# Minibinder swaps against the YqcC family protein from Shewanella

## The target and its site

The target is a YqcC family protein from Shewanella; the sequence used here may be only one domain of it. The binder is a minibinder of 83 residues. Everything said below about structure or binding was computed by models, and none of it has been measured.

Target sequence: MPFLATEKLLLALEVELKALGMWSTTAPDEAALTSQVPFACDSMAFEAWLQFILLPKMRLLIEAQMPLPSSIATAPMAEHVWGEAPTYRNLITLLRALDELLTKQAR

Starting design: SEFDGLSEEEKEELQEEFKEELNELMEELIELHKKGASKEEMEKVVREMERIMKKLQEAGIKDNFLWLFSAMLMMFVRKYILQ

In silico complex, binder last:
């Protein structure tokens, strides 16, 4: 049921990441993406985690009409990484909206 | 395990309770880092998170919470604790 709303938030997240210059055109090492530990590379920035881990997994689940993860909270990490800087306010707001949508889905 | 003998509804409620506890522990871990807590203090919280994640894995959780949460936790650990 919330697939359309979730898909819209994911697109808005992608658009915002691109607008902020945080969207990479080069994918990380394929081993890091396919390992049983999905972040086996030495250091992955949070924006790379959003681009290469969260967004693709969520889109795959939506396309397959599979259950979305309930209760996952991404906004606290975003607030830690980017703080109160106005530059990142819209991005953090989108992540809070995603967290709320996924939590409501579990109800 | 804590799931033995529970109805399906009780299992689902306990799973959601563990997810909420993991989110609270992540916020605690973040706060510890902000306050300059020692590596040892942060590692204690991570070990508790790992213990709970193992319980969820043994429960057979299917909605990908564990995969995403563990990826985010390891990102934190590598960036702020191991470095």
């Amino acid at each position: 049921m919330p697939f359309l709303a979730t898909e819209k938030l994911l697109l808005a997240l992608e658009v915002e990441l691109k607008a902020l210059g945080m969207w990479s055109t080069t994918a990380p090492d394929e081993a890091a993406l396919t390992s049983q530990v999905p972040f086996a590379c030495d250091s992955m920035a949070f924006e790379a985690w959003l681009q290469f881990i969260l967004l693709p997994k969520m889109r795959l689940l939506i396309e397959a009409q599979m259950p979305l993860p309930s209760s996952i909270a991404t906004a606290p990490m975003a607030e830690h990484v980017w703080g109160e800087a106005p530059t990142y306010r819209n991005l953090i707001t989108l992540l809070r909206a995603l967290d709320e949508l996924l939590t409501k889905q579990a109800r | 395990s804590e799931f033995d003998g529970l109805s399906e509804e009780e299992k689902e409620e306990l799973q959601e309770e563990f997810k909420e506890e993991l989110n609270e522990l992540m916020e605690e871990l973040i706060e510890l880092h902000k306050k300059g807590a020692s590596k040892e203090e942060m590692e204690k919280v991570v070990r508790e998170m790992e213990r709970i994640m193992k319980k969820l894995q043994e429960a057979g959780i299917k909605d990908n919470f564990l995969w995403l949460f563990s990826a985010m936790l390891m990102m934190f650990v590598r960036k702020y604790i191991l470095q």

The site on the target has two characters. One part is greasy: F39, F46, W49, I53 and L54, with M77 close by. The other is a loop running from P67 to A73, where S70 and S71 offer polar groups between P69 and I72. H80 lies at the edge, one helical turn past M77 and P76.

In the starting design, the binder's helix 3 covered most of the greasy part through W67, L68, A71, M72, M75 and F76. Its helix 1 ran along the serines, with E16, K19 and N23 hydrogen-bonding there, and continued towards P76, M77 and H80. D63, in the loop before helix 3, also bonded to S70. Each design below made one swap in the working design, meaning the best one so far.

## I30->L

Per the model, I30->L probably boosted affinity for the target, and the swap was carried forward. Position 30 sits on the binder's helix 1, where isoleucine lay against the target's P76, M77 and H80. Leucine met the same three residues, while the binder's Y80 lost its contact with H80. The contacts do not explain the gain; a slightly different fit of two equally greasy side chains is one possibility.

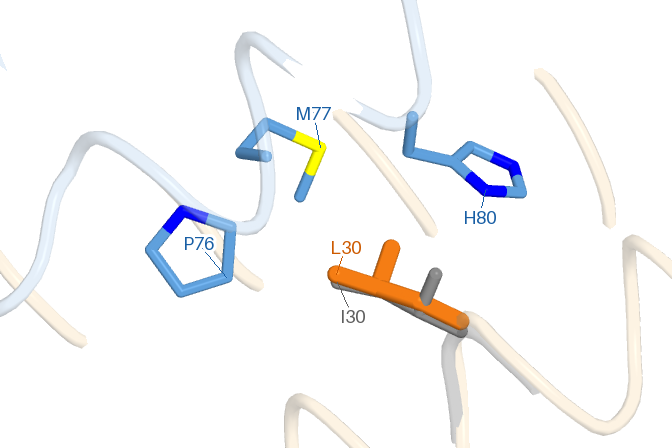
I30->L on the binder's helix 1, with the old side chain in gray, the new one in orange and target residues P76, M77 and H80 in blue. These views use one predicted model apiece and draw its polar contacts as dashes; the text follows the consensus of the predictions, so the two can differ.

## H33->S

Binding to the target under H33->S was predicted to be preserved, so the working design kept its histidine. H33, on helix 1, both hydrogen-bonded to the target's H80 and rested against it. The small serine kept only the resting contact. The binder's Y80 now reached H80 too, which may have made up for the lost bond.

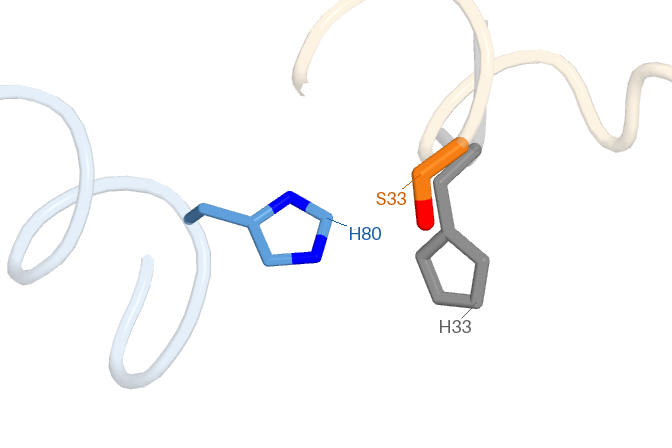
H33->S on helix 1, beside the target's H80.

## E27->S

With E27->S, the binder appeared to bind the target just as tightly in the model, and the swap was not kept. E27, on helix 1, lay against the target's P76, and the shorter serine made no steady contact. A charged side chain gains little from a greasy proline, so this contact was probably worth little.

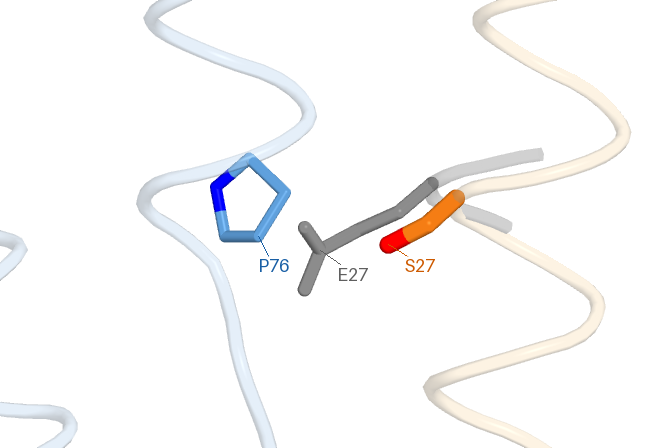
E27->S on helix 1, near the target's P76.

## A59->L

Per the model, A59->L probably did not alter affinity for the target, and the working design stayed as it was. Position 59 is on the binder's helix 2, away from the interface, and neither alanine nor leucine touched the target steadily. The binder's L68 lost its contact with W49, with no visible cost in the prediction. A larger greasy side chain that does not reach the target would be expected to add little.

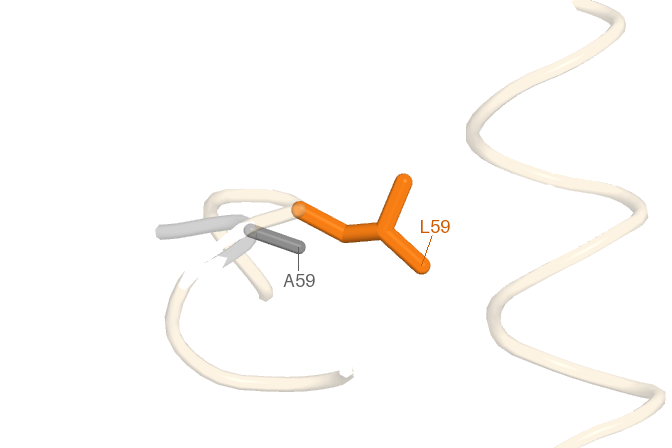
A59->L on helix 2, with no target residue close enough to be drawn.

## F69->R

Binding to the target under F69->R was predicted to be badly impaired, and the swap was dropped. F69, on helix 3, rested against the target's I72. With arginine there, the model could not settle on a reliable placement of the binder, so no new contacts can be read. The likely reason is that a long, charged side chain is a poor replacement for an aromatic one beside a greasy residue.

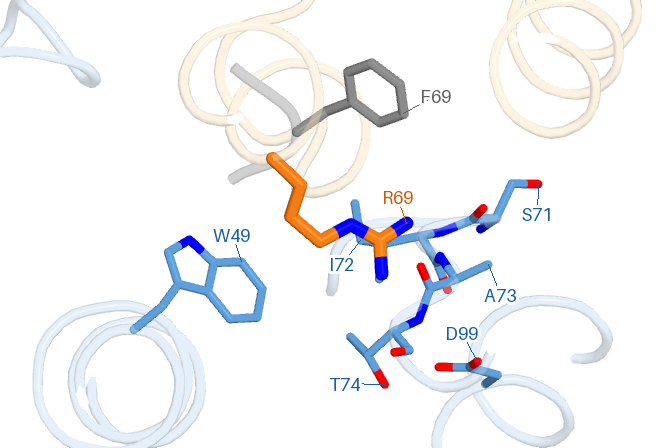
F69->R on helix 3, laid onto the earlier design's pose, with target residues including S71, I72 and A73.

## M74->F

With M74->F, the binder was predicted to bind the target about as tightly as before, and methionine stayed. M74, on helix 3, touched the target's F39. Phenylalanine, though also greasy and larger, made no steady contact. The model's indifference suggests that the touch on F39 had contributed little.

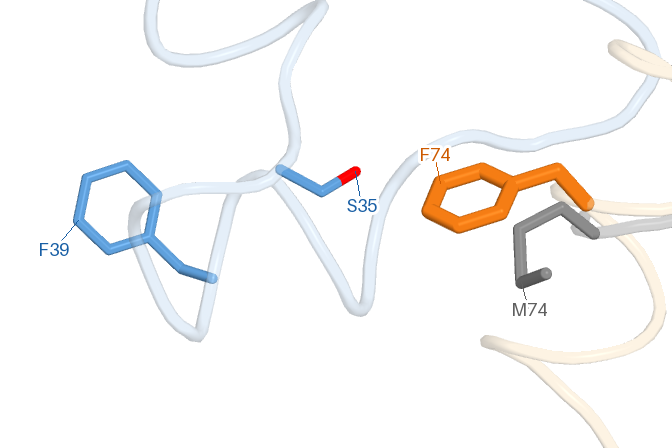
M74->F on helix 3, with target residues S35 and F39.

## M72->L

Per the model, M72->L probably did not alter affinity for the target, and the working design was unchanged. M72, in the middle of helix 3, sat against the target's W49 and M77. Leucine held both and added F46. Both side chains are greasy and similar in size, which probably explains why either one served.

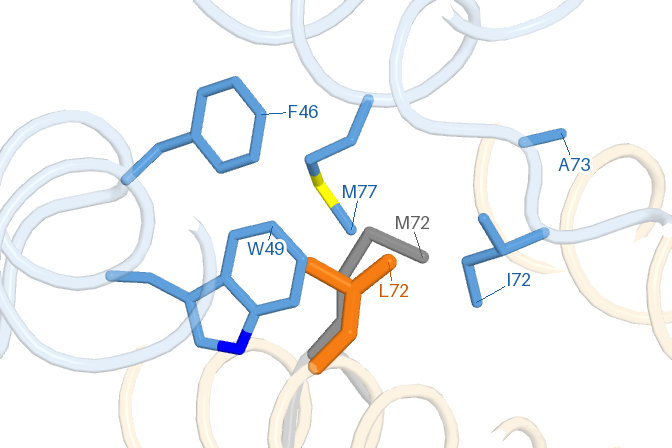
M72->L on helix 3, with target residues including F46, W49 and M77.

## F76->S

Binding to the target under F76->S was predicted to be severely impaired, and phenylalanine was retained. F76, on helix 3, had lain against the target's M77; serine made no steady contact. The binder also shifted on the target. K19 lost its contact with S71, F69 lost I72 and M72 lost M77. Serine is small and polar, so it probably could not replace the greasy bulk that helped hold this end of the helix.

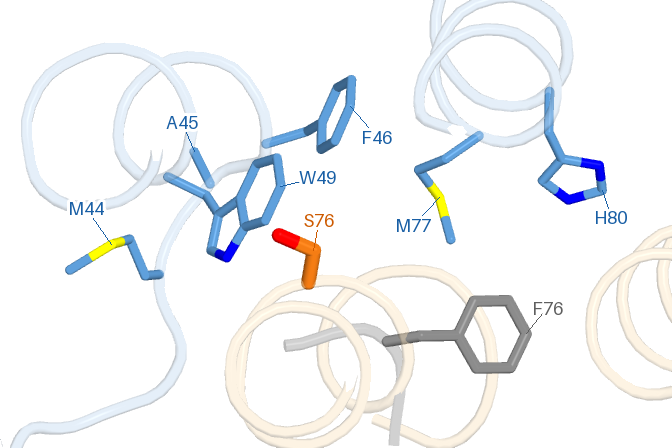
F76->S on helix 3, with target residues including F46, W49, M77 and H80.

## M75->D

With M75->D, the binder appeared to bind the target far less tightly in the model, and the swap was rejected. M75, on helix 3, had been set among the target's F46, W49 and M77. Aspartate lost all three and only grazed F39, S43 and M44. The binder's R78 gained a contact with F39, which did not make up the difference. A negative charge is probably costly in such greasy surroundings.

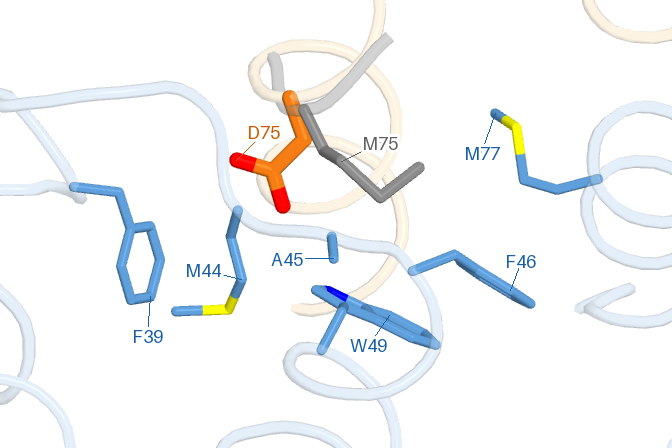
M75->D on helix 3, with target residues including F39, F46, W49 and M77.

## F76->Y

Per the model, F76->Y probably lowered affinity for the target by a wide margin, so F76 stayed. This returned to the position beside the target's M77, this time keeping the aromatic ring and adding a hydroxyl. The model gave no trustworthy placement, so the new contacts are unknown. Together with F76->S, the result hints that polarity is unwelcome here, even on a large side chain.

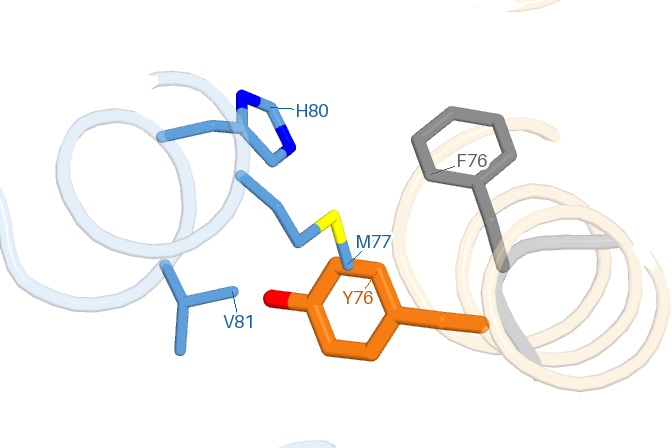
F76->Y on helix 3, with target residues M77, H80 and V81.

## K79->L

Binding to the target under K79->L was predicted to be greatly impaired, and lysine was kept. K79, near the end of helix 3, had only grazed the target's S43. Leucine lay against M77, H80 and V81, and its backbone hydrogen-bonded to H80. The whole binder moved, however. N23 and M26 gained contacts at the serine loop, while E16 lost its bonds to S70 and S71, and K19 lost its bond to S70. The greasy leucine may have favored a different placement, one that gave up polar contacts elsewhere.

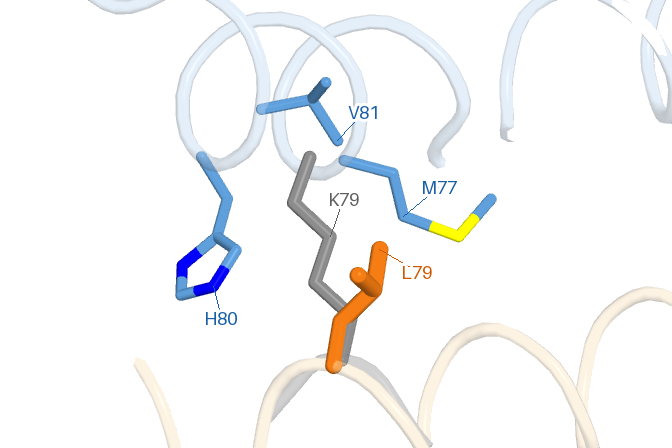
K79->L on helix 3, with the old binder laid onto the new pose and target residues M77, H80 and V81.

## M74->K

With M74->K, the binder was expected to bind the target just as tightly, and methionine remained in the working design. Lysine, like phenylalanine before it, lost the contact with the target's F39 and made no steady one of its own. A greasy, an aromatic and a charged side chain all came out about level at position 74, so it probably matters little.

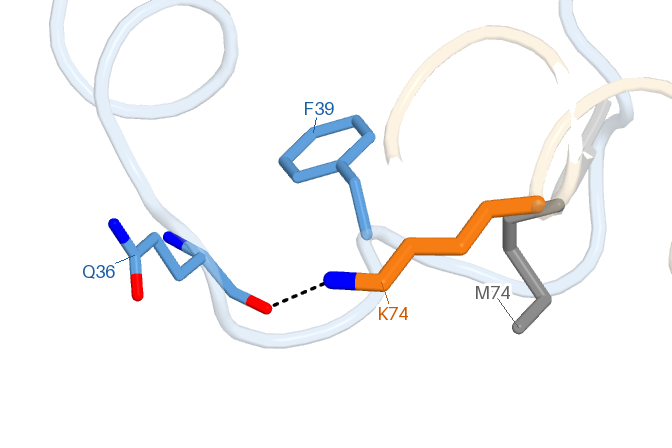
M74->K on helix 3, with target residues Q36 and F39.

## K11->I

Per the model, K11->I probably did not alter affinity for the target, and the swap was left out. K11 sits early in helix 1 and had no steady contact with the target; isoleucine had none either. A change from charged to greasy would be expected to matter little to binding where the target is out of reach.

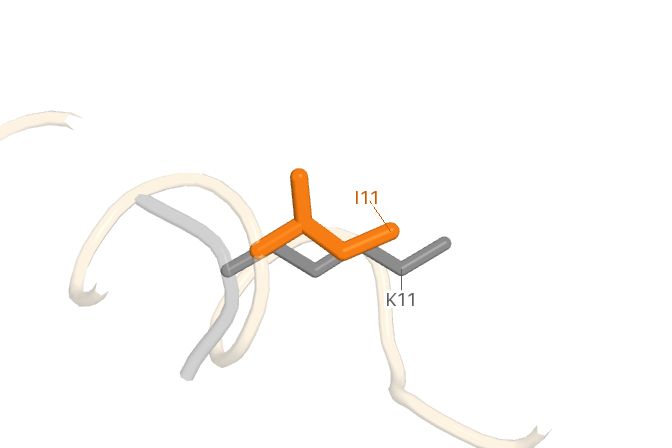
K11->I on helix 1, with no target residue close enough to be drawn.

## K34->Y

Binding to the target under K34->Y was predicted to be strongly impaired, and lysine stayed. K34, towards the end of helix 1, had only brushed the target's H80. Tyrosine instead lay against P76. On paper that is a gain, so the contacts do not explain the loss.

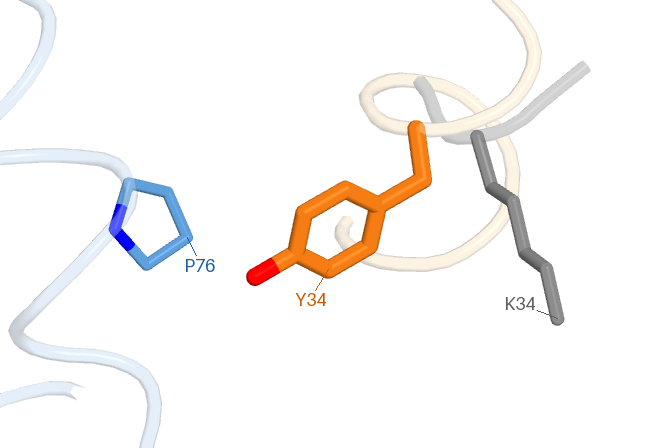
K34->Y on helix 1, with the old binder laid onto the new pose and the target's P76.

## L68->F

With L68->F, the binder appeared to bind the target more tightly in the model, and the swap joined I30->L in the working design. L68, on helix 3, had touched the target's W49, I53, L54, K57 and P69. Phenylalanine gave up W49 and I53, kept the other three, and added M58, L61 and I72. Nearby, N64 gained a hydrogen bond to the backbone of P67, and A71 now met W49. The larger aromatic side chain probably suits this greasy stretch better.

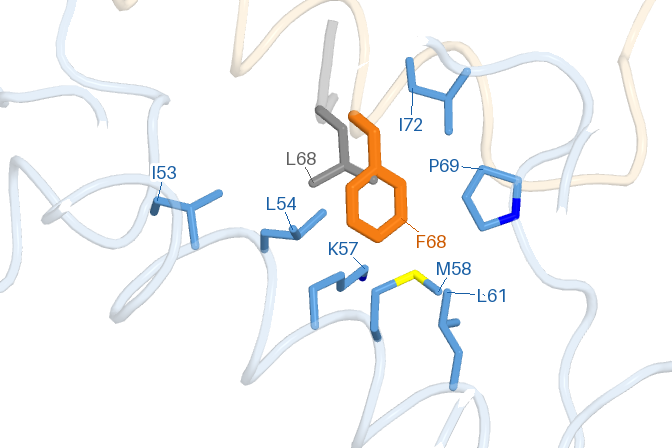
L68->F on helix 3, with target residues including L54, K57, M58, L61, P69 and I72.

## H33->R

Per the model, H33->R probably lowered affinity for the target, and histidine stayed. Arginine still rested against the target's H80 but lost the hydrogen bond, while the binder's Y80 gained a contact there. H33->S had shown the same pattern without a predicted loss, so the missing bond alone is not a sufficient explanation. Arginine's size and positive charge may be what counted against it.

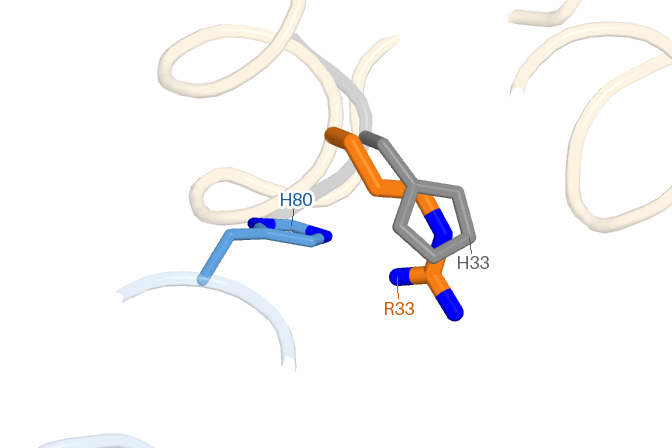
H33->R on helix 1, beside the target's H80.

## K34->R

Binding to the target under K34->R was predicted to be preserved, and the working design kept its lysine. Arginine grazed the target's H80 just as lysine had. L30 lost a backbone hydrogen bond to H80, with no visible effect on the prediction. Keeping the positive charge probably made this a mild change, unlike K34->Y.

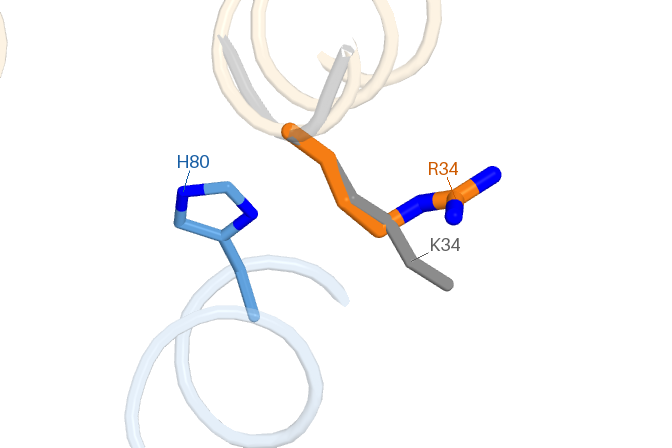
K34->R on helix 1, beside the target's H80.

## The final design

The overall best was the starting design with I30->L and L68->F. It was predicted to bind far better than the start, and its modelled interface was a confident one.

Final design: SEFDGLSEEEKEELQEEFKEELNELMEELLELHKKGASKEEMEKVVREMERIMKKLQEAGIKDNFLWFFSAMLMMFVRKYILQ

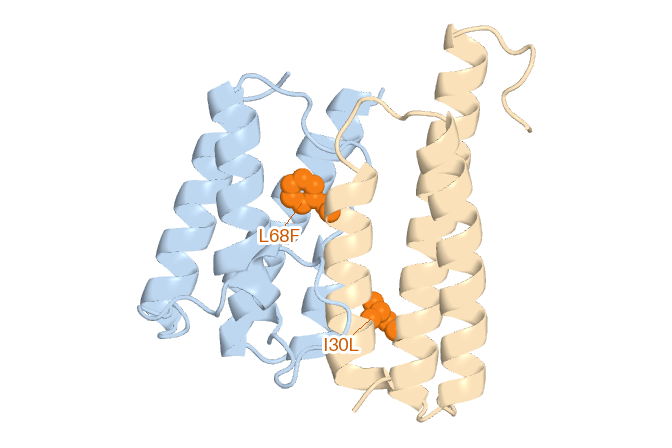
The whole final complex, with the target in pale blue, the binder in pale orange, and the side chains at positions 30 and 68 as orange spheres.

## What this target wants from a binder

The predictions favor a greasy helix 3. Position 68 does best with phenylalanine, which reaches L54, K57, M58, L61, P69 and I72 on the target. Position 76 wants phenylalanine itself, since both serine and tyrosine were costly. Position 75 should stay greasy among F46, W49 and M77, and avoid aspartate. Position 69 should avoid arginine beside I72, while position 72 accepts methionine or leucine.

On helix 1, leucine is favored over isoleucine at position 30, against P76, M77 and H80, though the reason is unclear. Near H80, position 33 takes histidine or serine but not arginine. Position 34 takes lysine or arginine but not tyrosine. Leucine at position 79 is best avoided, as it came with a shifted binder.

E16, K19, N23 and D63 supply polar contacts to S70 and S71. None of them was swapped, so their value is plausible but untested, as is that of F65 and W67. Positions 11, 27, 59 and 74 tolerated every swap tried, which leaves them the freest for other needs.